# A nanobody against an FkbM methyltransferase, edit by edit

The target, an FkbM methyltransferase domain-containing protein from Gemmobacter aquaticus: MGAQAPATVEELQQKLDKLRRRQRRNERAEWASGFLTAVCGMLRPGDLAIDCGANVGDISARLLASGADVIAFDPEPFAVEKLRHRFADEARFQLIGAAVGTCKGTVHLMRASNFDDNAALGSVKSTVVTGGRMIDETEGNTIAVEQIDFVAFLRDQIARRGEIAFLKMDIEGAELDLIPAIDAAGLFDHIRCTVVETHERKFRARRDDFARMRADIAARHSPSRVNLDWI

The starting nanobody: QVQLVESGGGLVQAGGSLRLSCAASGFTFSSYNMWWYRQAPGKEREWVAAIISRRGALWYADSVKGRFTISRDNAKNTVYLQMNSLKPEDTAVYYCNVYIRKGPFDDDSYWGQGTQVTVSA

Computed backbone of the complex, before any changes:
């Protein structure tokens, strides 16, 4: 039986760095889960919650369980199919199978190279190609989807309800243009709590733009009202 | 029956003031948000001001901030729009509006007949 050589200092450091990255990721997930639990505890029947980038509906399900009415957005056809099936009998759930943006139109989603594998596992990733990670794939890896004017949508919902109780935005980089547009329209004052997953890690060329957006929002809104550090 | 009746419109010179009233009936007035909209000839209807029942918040379109004030009197079931420093571009038919919820994604919008405001140069 041959003896195994002991791990080198470099091998142990690489393992430690990997474990530290996992720990940081897990800590962010726990903070996001705790924040959402508090939000759900404050929701009441008749409150409106909006789930942008609803994916397979895990966040929407928690919001529905709190008693809120939920409008979900996801432009991806696989996600739309899953959401329709999951919430087929739920009268307090409405799905809009469209991307959210600053204007009405048609946009193209770029699918990640491992999309079919992720779709089979019940998780999907698609991105609107705007200053993001370069996906050097054929044009056959894009799909055309509808985009709605999300500022106009939010204004209409606030008019109907008086306020939006919760807004979650996980929209794969579109937040960079949308957050300033929502703020310029004065709408964050009428949304009780907004959480955003920002994507500057995927859009490294736009890192300075994200930093400016974060500074502008922090100067105008408390982080408990507009939380840009969600996940 | 939900009913909204606007009054107080008229002709006024630029820089003048008007106070619009909207008398409401047929619903629990204090429980609902009240909105003022306006529509100029050839233009789409646009929101002007709102009073939000639940939080007491007041909203104003940028074009009227500092000049217009919305208020309500729950004892009289009436919402008001005080319009000061009027400009010719404020010329429009002014409407009050309420949304009354019937279900999670089902609400009815009710409008008054409107009151004309004309601001001469």
């Amino acid at each position: 039986m041959g003896a195994q050589a002991p791990a080198t200092v470099e091998e142990l450091q690489q393992k430690l760095d990997k474990l530290r990255r996992r720990q940081r990721r897990n800590e962010r997930a726990e903070w996001a889960s705790g924040f959402l639990t508090a939000v759900c505890g404050m929701l009441r029947p008749g409150d409106l919650a909006i789930d942008c980038g609803a994916n397979v509906g895990d966040i929407s399900a928690r919001l529905l369980a709190s008693g809120a009415d939920v409008i979900a957005f996801d432009p991806e056809p696989f996600a739309v199919e899953k959401l329709r099936h999951r919430f087929a009998d739920e009268a307090r759930f409405q799905l809009i199978g469209a991307a959210v943006g600053t204007c009405k139109g048609t946009v193209h989603l770029m699918r990640a190279s491992n999309f079919d594998d992720n779709a089979a596992l019940g998780s999907v990733k698609s991105t609107v190609v705007t200053g993001g990670r370069m996906i050097d794939e054929t044009e056959g890896n894009t799909i055309a989807v509808e985009q709605i004017d999300f500022v106009a949508f939010l204004r209409d919902q606030i008019a109907r309800r008086g306020e939006i109780a919760f807004l979650k935005m996980d929209i794969e980089g579109a937040e960079l243009d949308l957050i300033p547009a929502i703020d310029a329209a004065g709408l964050f004052d009428h949304i009780r709590c907004t959480v955003v997953e920002t994507h500057e890690r995927k859009f490294r060329a736009r890192r300075d733009d994200f930093a400016r957006m974060r500074a502008d929002i922090a100067a105008r809104h408390s982080p408990s009202r507009v939380n840009l550090d969600w996940i | 029956q939900v009913q909204l009746v606007e009054s107080g419109g008229g002709l006024v010179q630029a820089g003048g003031s008007l106070r619009l009233s909207c008398a409401a009936s047929g619903f629990t007035f204090s429980s609902y948000n009240m909105w003022w909209y306006r529509q100029a000839p050839g233009k789409e209807r646009e929101w002007v001001a709102a009073i939000i029942s639940r939080r007491g918040a007041l909203w104003y379109a940028d074009s009227v901030k500092g000049r217009f004030t919305i208020s309500r009197d729950n004892a009289k079931n009436t919402v008001y729009l005080q319009m000061n420093s009027l400009k010719p571009e404020d010329t429009a038919v002014y409407y009050c509006n309420v949304y009354i919820r019937k279900g999670p994604f089902d609400d009815d919008s009710y409008w008054g007949q409107g009151t004309q405001v004309t601001v001469s140069a």

The target site combines a helix (Arg155 and Ile158 to Arg161), strand residues (Asp69 to Ile71, Phe93, Gln94) and loop residues (Ala91, Arg92, Gly162, Glu163, Leu187, His190). Numbering is sequential along each chain, with no antibody scheme applied. All structures and outcomes here are computed rather than measured, and each effect comes from comparing how a model rates the predicted interfaces.

## CDR3 and CDR1 at the target helix

What does p.Asp107Ser do in CDR3? Predicted affinity falls. The binder's Asp107 packs against target Arg160 and forms a salt bridge with it, while neutral serine only grazes it. Framework Trp47 gains contact with target Arg155, evidently too little to compensate.

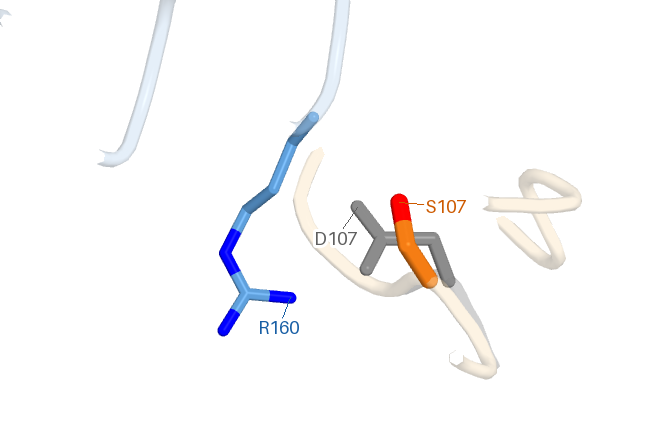
The p.Asp107Ser edit beside target Arg160, with the old side chain gray, the new one orange and target residues blue. Only one of the repeated predictions is pictured each time, with dashes for its possible hydrogen bonds; the description keeps to bonds found in a majority of the models.

How does p.Asn33Thr fare in CDR1? It comes out ahead in the prediction and becomes the best design so far. Asn33 only brushes the target, whereas threonine packs on target Ala159 and hydrogen-bonds to its backbone. The binder's Trp35 gives up its own bond to that backbone, and Trp59 gains packing on target Arg155. Threonine's hydroxyl and methyl seem well suited to the end of this helix.

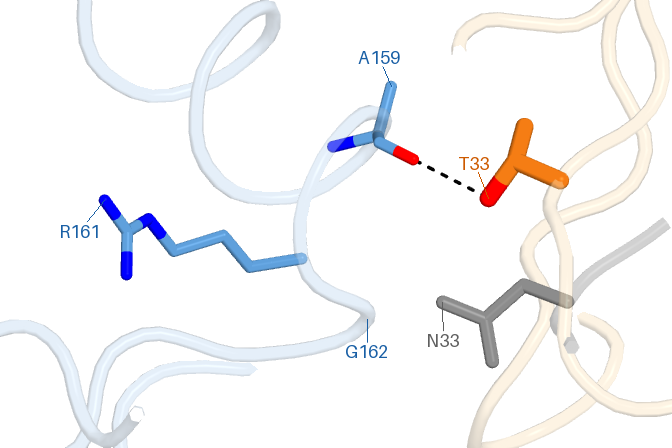
The p.Asn33Thr edit with target Ala159, Arg161 and Gly162.

And p.Asp107Ser with Thr33 in place? The calculation strongly disfavors it. The salt bridge to target Arg160 disappears again, and the binder's Arg54 now lies near the like charge of target Arg192. Losses in both backgrounds suggest that the negative charge matters.

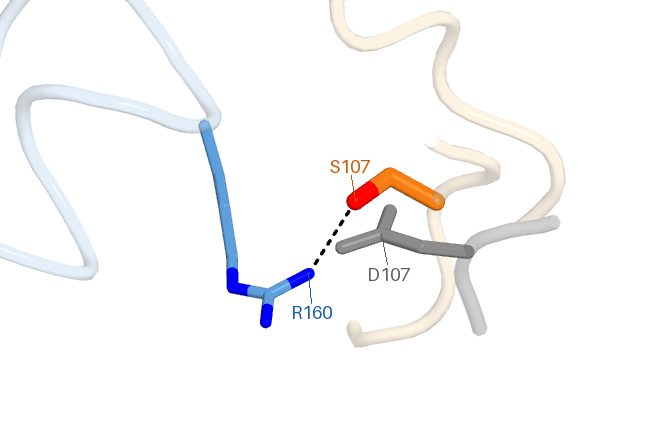
The p.Asp107Ser edit on the Thr33 design, with target Arg160.

## CDR2 near target Gly162

What comes of p.Ile52Thr? This mutant is inferior by the score. Ile52 packs on target Ala159 and Gly162, but the smaller, more polar threonine merely skims target Ile158. The binder's Arg101 also stops packing on target Arg161.

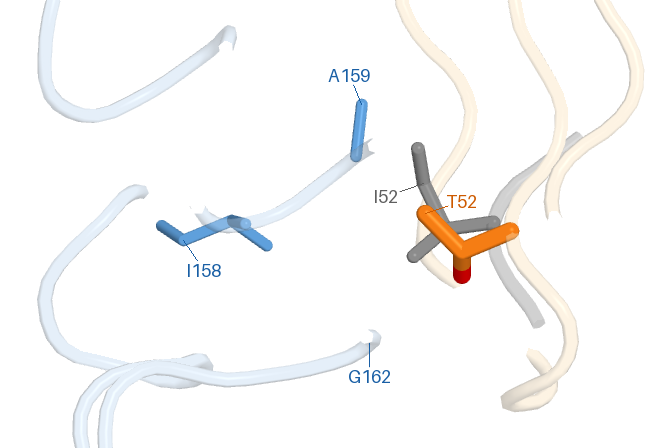
The p.Ile52Thr edit with target Ile158, Ala159 and Gly162.

Next door, what about p.Ser53Asp? It is expected to reduce affinity. Serine lightly touches target Arg161 and Gly162, and aspartate only Gly162. Such faint contacts explain little, though the new charge finds no salt-bridge partner.

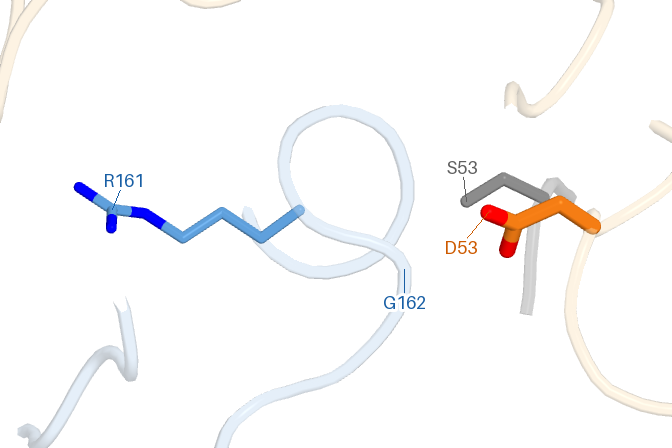
The p.Ser53Asp edit with target Arg161 and Gly162.

## CDR3 by the target strands and helix

How does the design respond to p.Phe105Ile? Predicted affinity falls sharply. The binder's phenylalanine lies across target Asp69, Val70, Ile71, Arg92, Phe93 and Gln94, while isoleucine keeps only Arg92 and Gln94. Being hydrophobic is apparently not enough without the ring's reach and flat face.

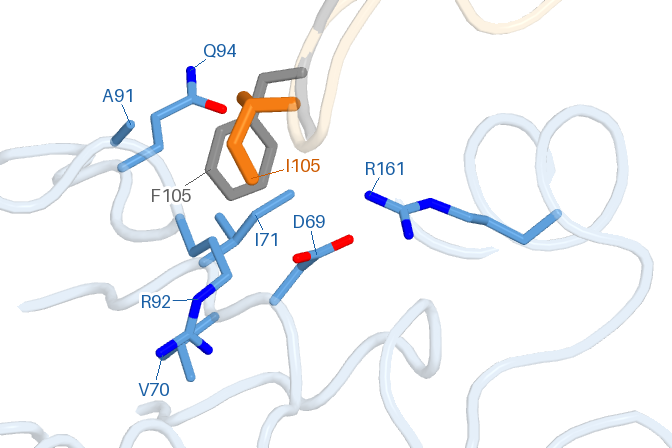
The p.Phe105Ile edit with target Asp69 to Ile71, Ala91, Arg92, Gln94 and Arg161.

Where does p.Pro104Asp land? It comes out far behind in the prediction. Pro104 packs on target Asp69 and Arg92, and its backbone hydrogen-bonds to target Arg161. With aspartate, the model cannot place the binder reliably. Repulsion from target Asp69 is a plausible cause, despite the nearby arginines.

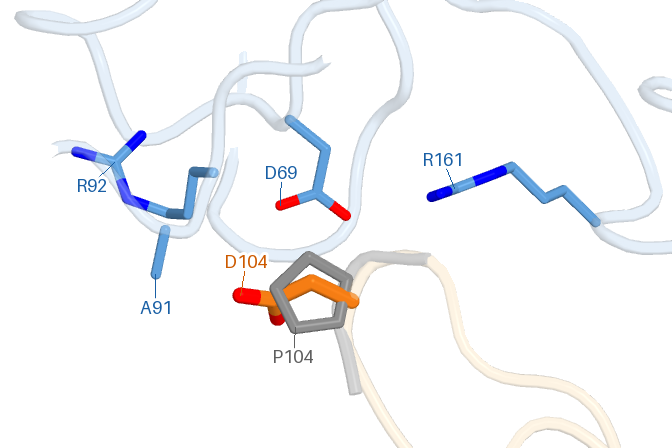
The p.Pro104Asp edit with target Asp69, Ala91, Arg92 and Arg161.

What is the effect of p.Phe105Gly? The mutant is far inferior by the score, and its binding arrangement is uncertain. Glycine has no side chain to replace the ring's packing on the target strands. Together with the isoleucine result, this points to Phe105 as an anchor.

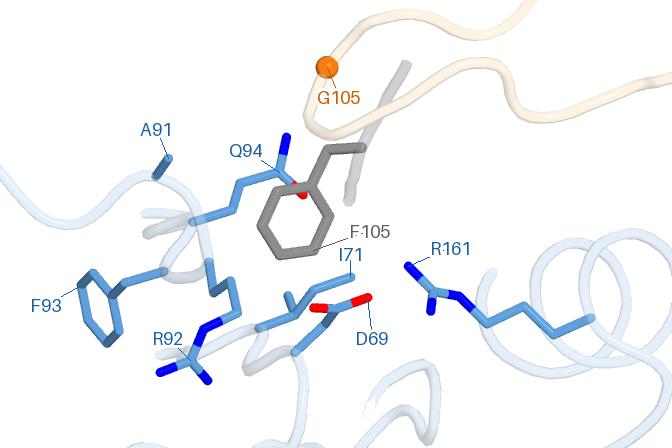
The p.Phe105Gly mutant laid onto the earlier design's pose, with target Asp69, Ala91 to Gln94, Ile71 and Arg161.

What is the effect of p.Tyr99Gly? Predicted affinity rises, and the edit is carried forward. Tyr99 packs on target Arg160, whereas glycine makes no lasting contact. Elsewhere in the binder, Ser53 gains a hydrogen bond to the backbone of target Gly162, and Trp59 leaves target Leu187. Removing the ring may let the binder settle differently, but the contacts alone do not account for the gain.

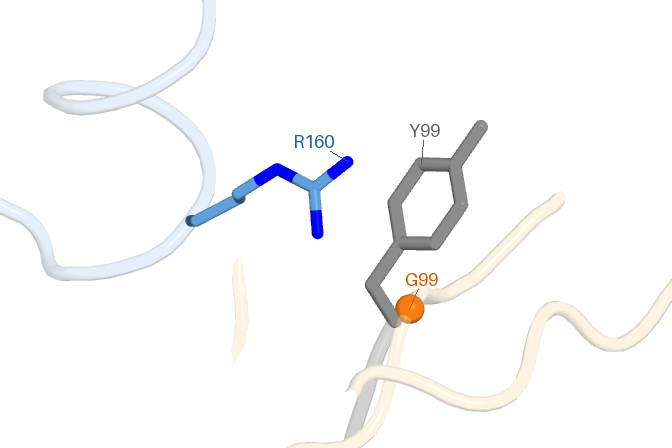
The p.Tyr99Gly edit with target Arg160.

## Positions 52 and 104, on either side of the site

How does p.Ile52Leu compare? The calculation disfavors it. Leucine trades isoleucine's packing on target Ala159 and Gly162 for glancing contacts with Ile158, Gly162 and His190, and the binder's Ser53 loses its hydrogen bond. These side chains are isomers, so shape is the likely difference.

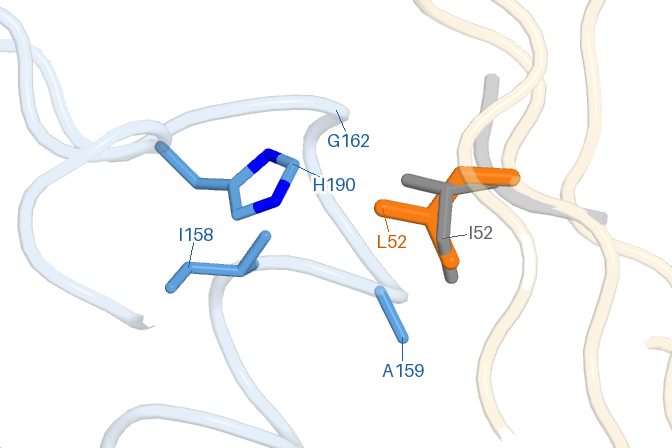
The p.Ile52Leu edit with target Ile158, Ala159, Gly162 and His190.

What does p.Pro104Ile bring? It is expected to enhance affinity, making this the best design so far. Isoleucine keeps the backbone bond to target Arg161 and the packing on target Asp69 and Arg92, and it also reaches Ala91. The binder's Trp35 and Trp47 now pack on target Arg155, and Trp59 returns to target Leu187, although Ser53 loses its bond. The gain may reflect both a fuller local fit and these shifts.

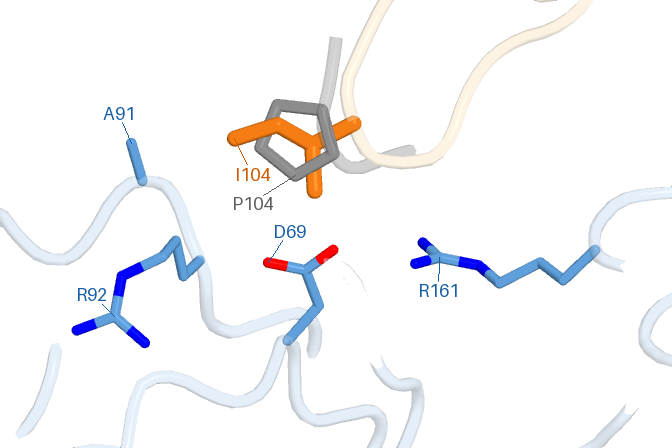
The p.Pro104Ile edit with target Asp69, Ala91, Arg92 and Arg161.

From there, what about p.Ile104Ser? Predicted affinity falls. Serine hydrogen-bonds to target Asp69 and retains the backbone bond, but no longer packs on target Ala91 or Arg92. The binder's Trp35 and Trp47 also leave target Arg155. CDR2 regains contacts with target Gly162, yet nonpolar coverage seems worth more here than the added hydrogen bonds.

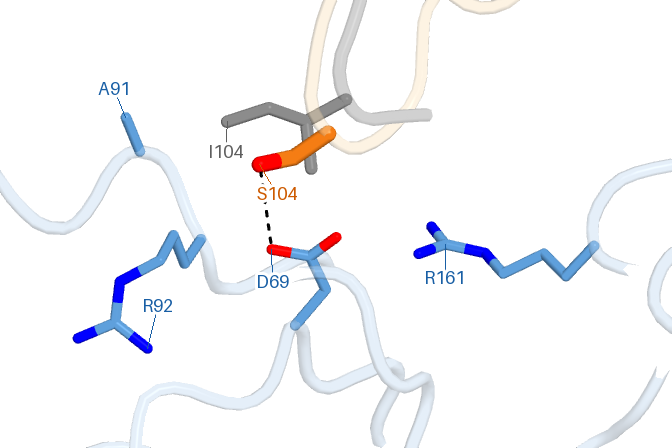
The p.Ile104Ser edit with target Asp69, Ala91, Arg92 and Arg161.

## Around CDR1 and CDR2

What follows from p.Phe29Val in CDR1? Predicted affinity is essentially unchanged, and Phe29 stays. Neither side chain makes steady contact with the target, which fits the flat result.

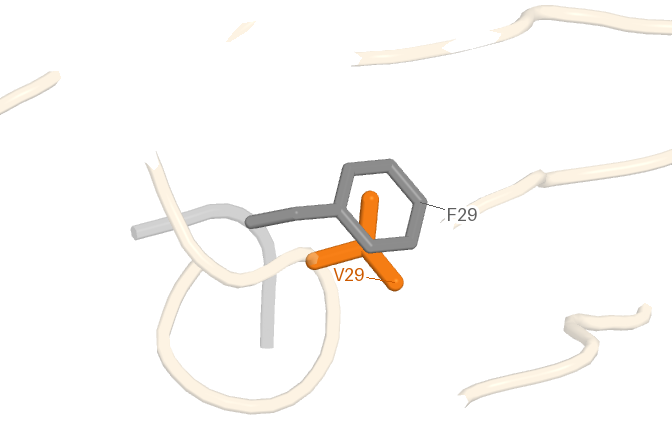
The p.Phe29Val edit, with no target residue close enough to draw.

How does p.Ile52Phe perform? It is strongly disfavored by the calculation. In the best design so far, Ile52 only skims target Ile158 and Gly162. Phenylalanine packs on Ile158 and Ala159, but the binder's Trp59 loses its packing on target His190. The ring may crowd its neighbor, so closer contact at one position need not improve the interface.

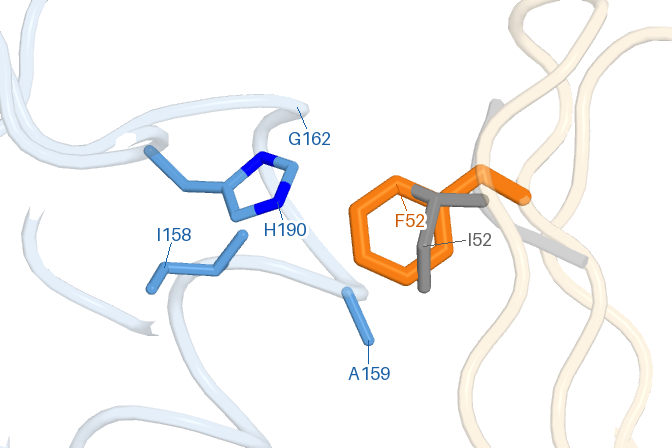
The p.Ile52Phe edit with target Ile158, Ala159, Gly162 and His190.

And p.Ile52Arg? This mutant falls far behind in the prediction, and the model finds no dependable way to seat it. A long, charged side chain probably fits poorly where isoleucine lies lightly against the helix end, even with target Glu163 nearby.

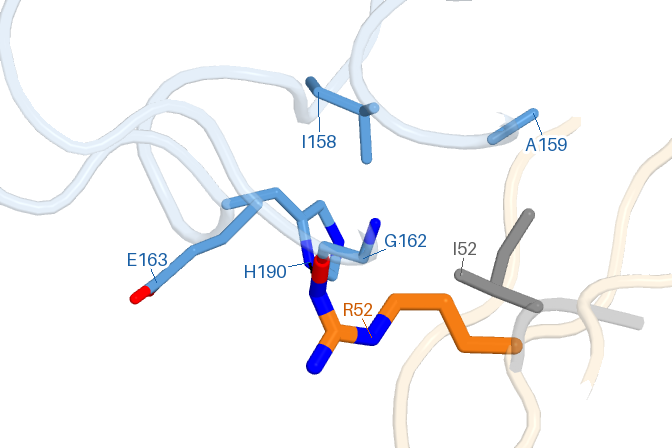
The p.Ile52Arg edit with target Ile158, Ala159, Gly162, Glu163 and His190.

What does p.Ala57Ser do in CDR2? It is about level by the score, so Ala57 remains. Alanine just reaches target His190, while serine packs against it and forms a hydrogen bond. That bond may only repay the cost of taking both polar groups away from water.

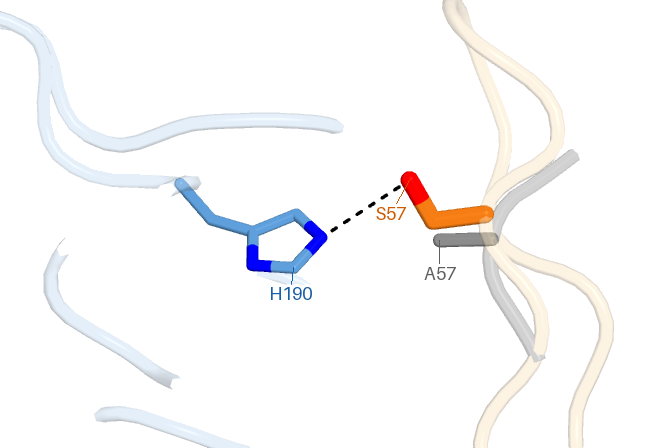
The p.Ala57Ser edit with target His190.

## The whole interface

The best design overall carries p.Asn33Thr + p.Tyr99Gly + p.Pro104Ile. It comes out far ahead of the start in the prediction, and its interface is modelled with confidence.

Its sequence: QVQLVESGGGLVQAGGSLRLSCAASGFTFSSYTMWWYRQAPGKEREWVAAIISRRGALWYADSVKGRFTISRDNAKNTVYLQMNSLKPEDTAVYYCNVGIRKGIFDDDSYWGQGTQVTVSA

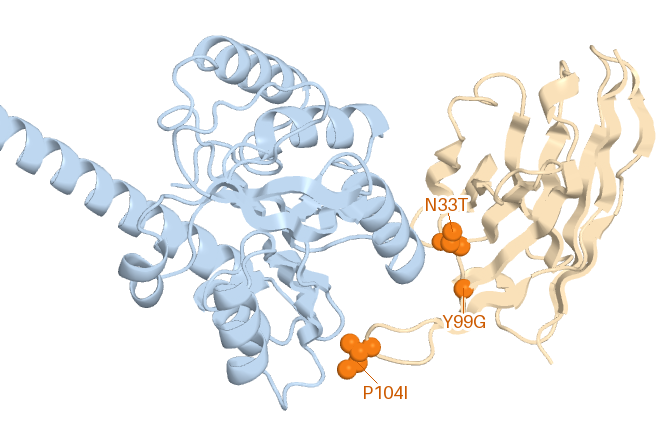
The final complex, with the target pale blue, the binder pale orange and side chains that differ from the start as orange spheres.

The predictions favor a binder built around CDR3: an aromatic ring at 105 across the target strands, a nonpolar isoleucine at 104 against target Ala91 and Arg92, and an acidic residue at 107 paired with target Arg160. At the helix end, they favor threonine at binder position 33, isoleucine at 52 and glycine over tyrosine at 99.

The modelled interface also uses the binder's Trp35, Trp47 and Trp59 around target Arg155, plus salt bridges from binder Arg54 to target Glu163 and from binder Arg101 to target Asp69, though no edit tests these positions directly.

The calculations argue against shrinking Phe105, neutralizing Asp107, placing aspartate at 53 or 104, or changing the size and shape of Ile52. They also suggest that an extra hydrogen bond is a poor trade for well-fitted packing at this site.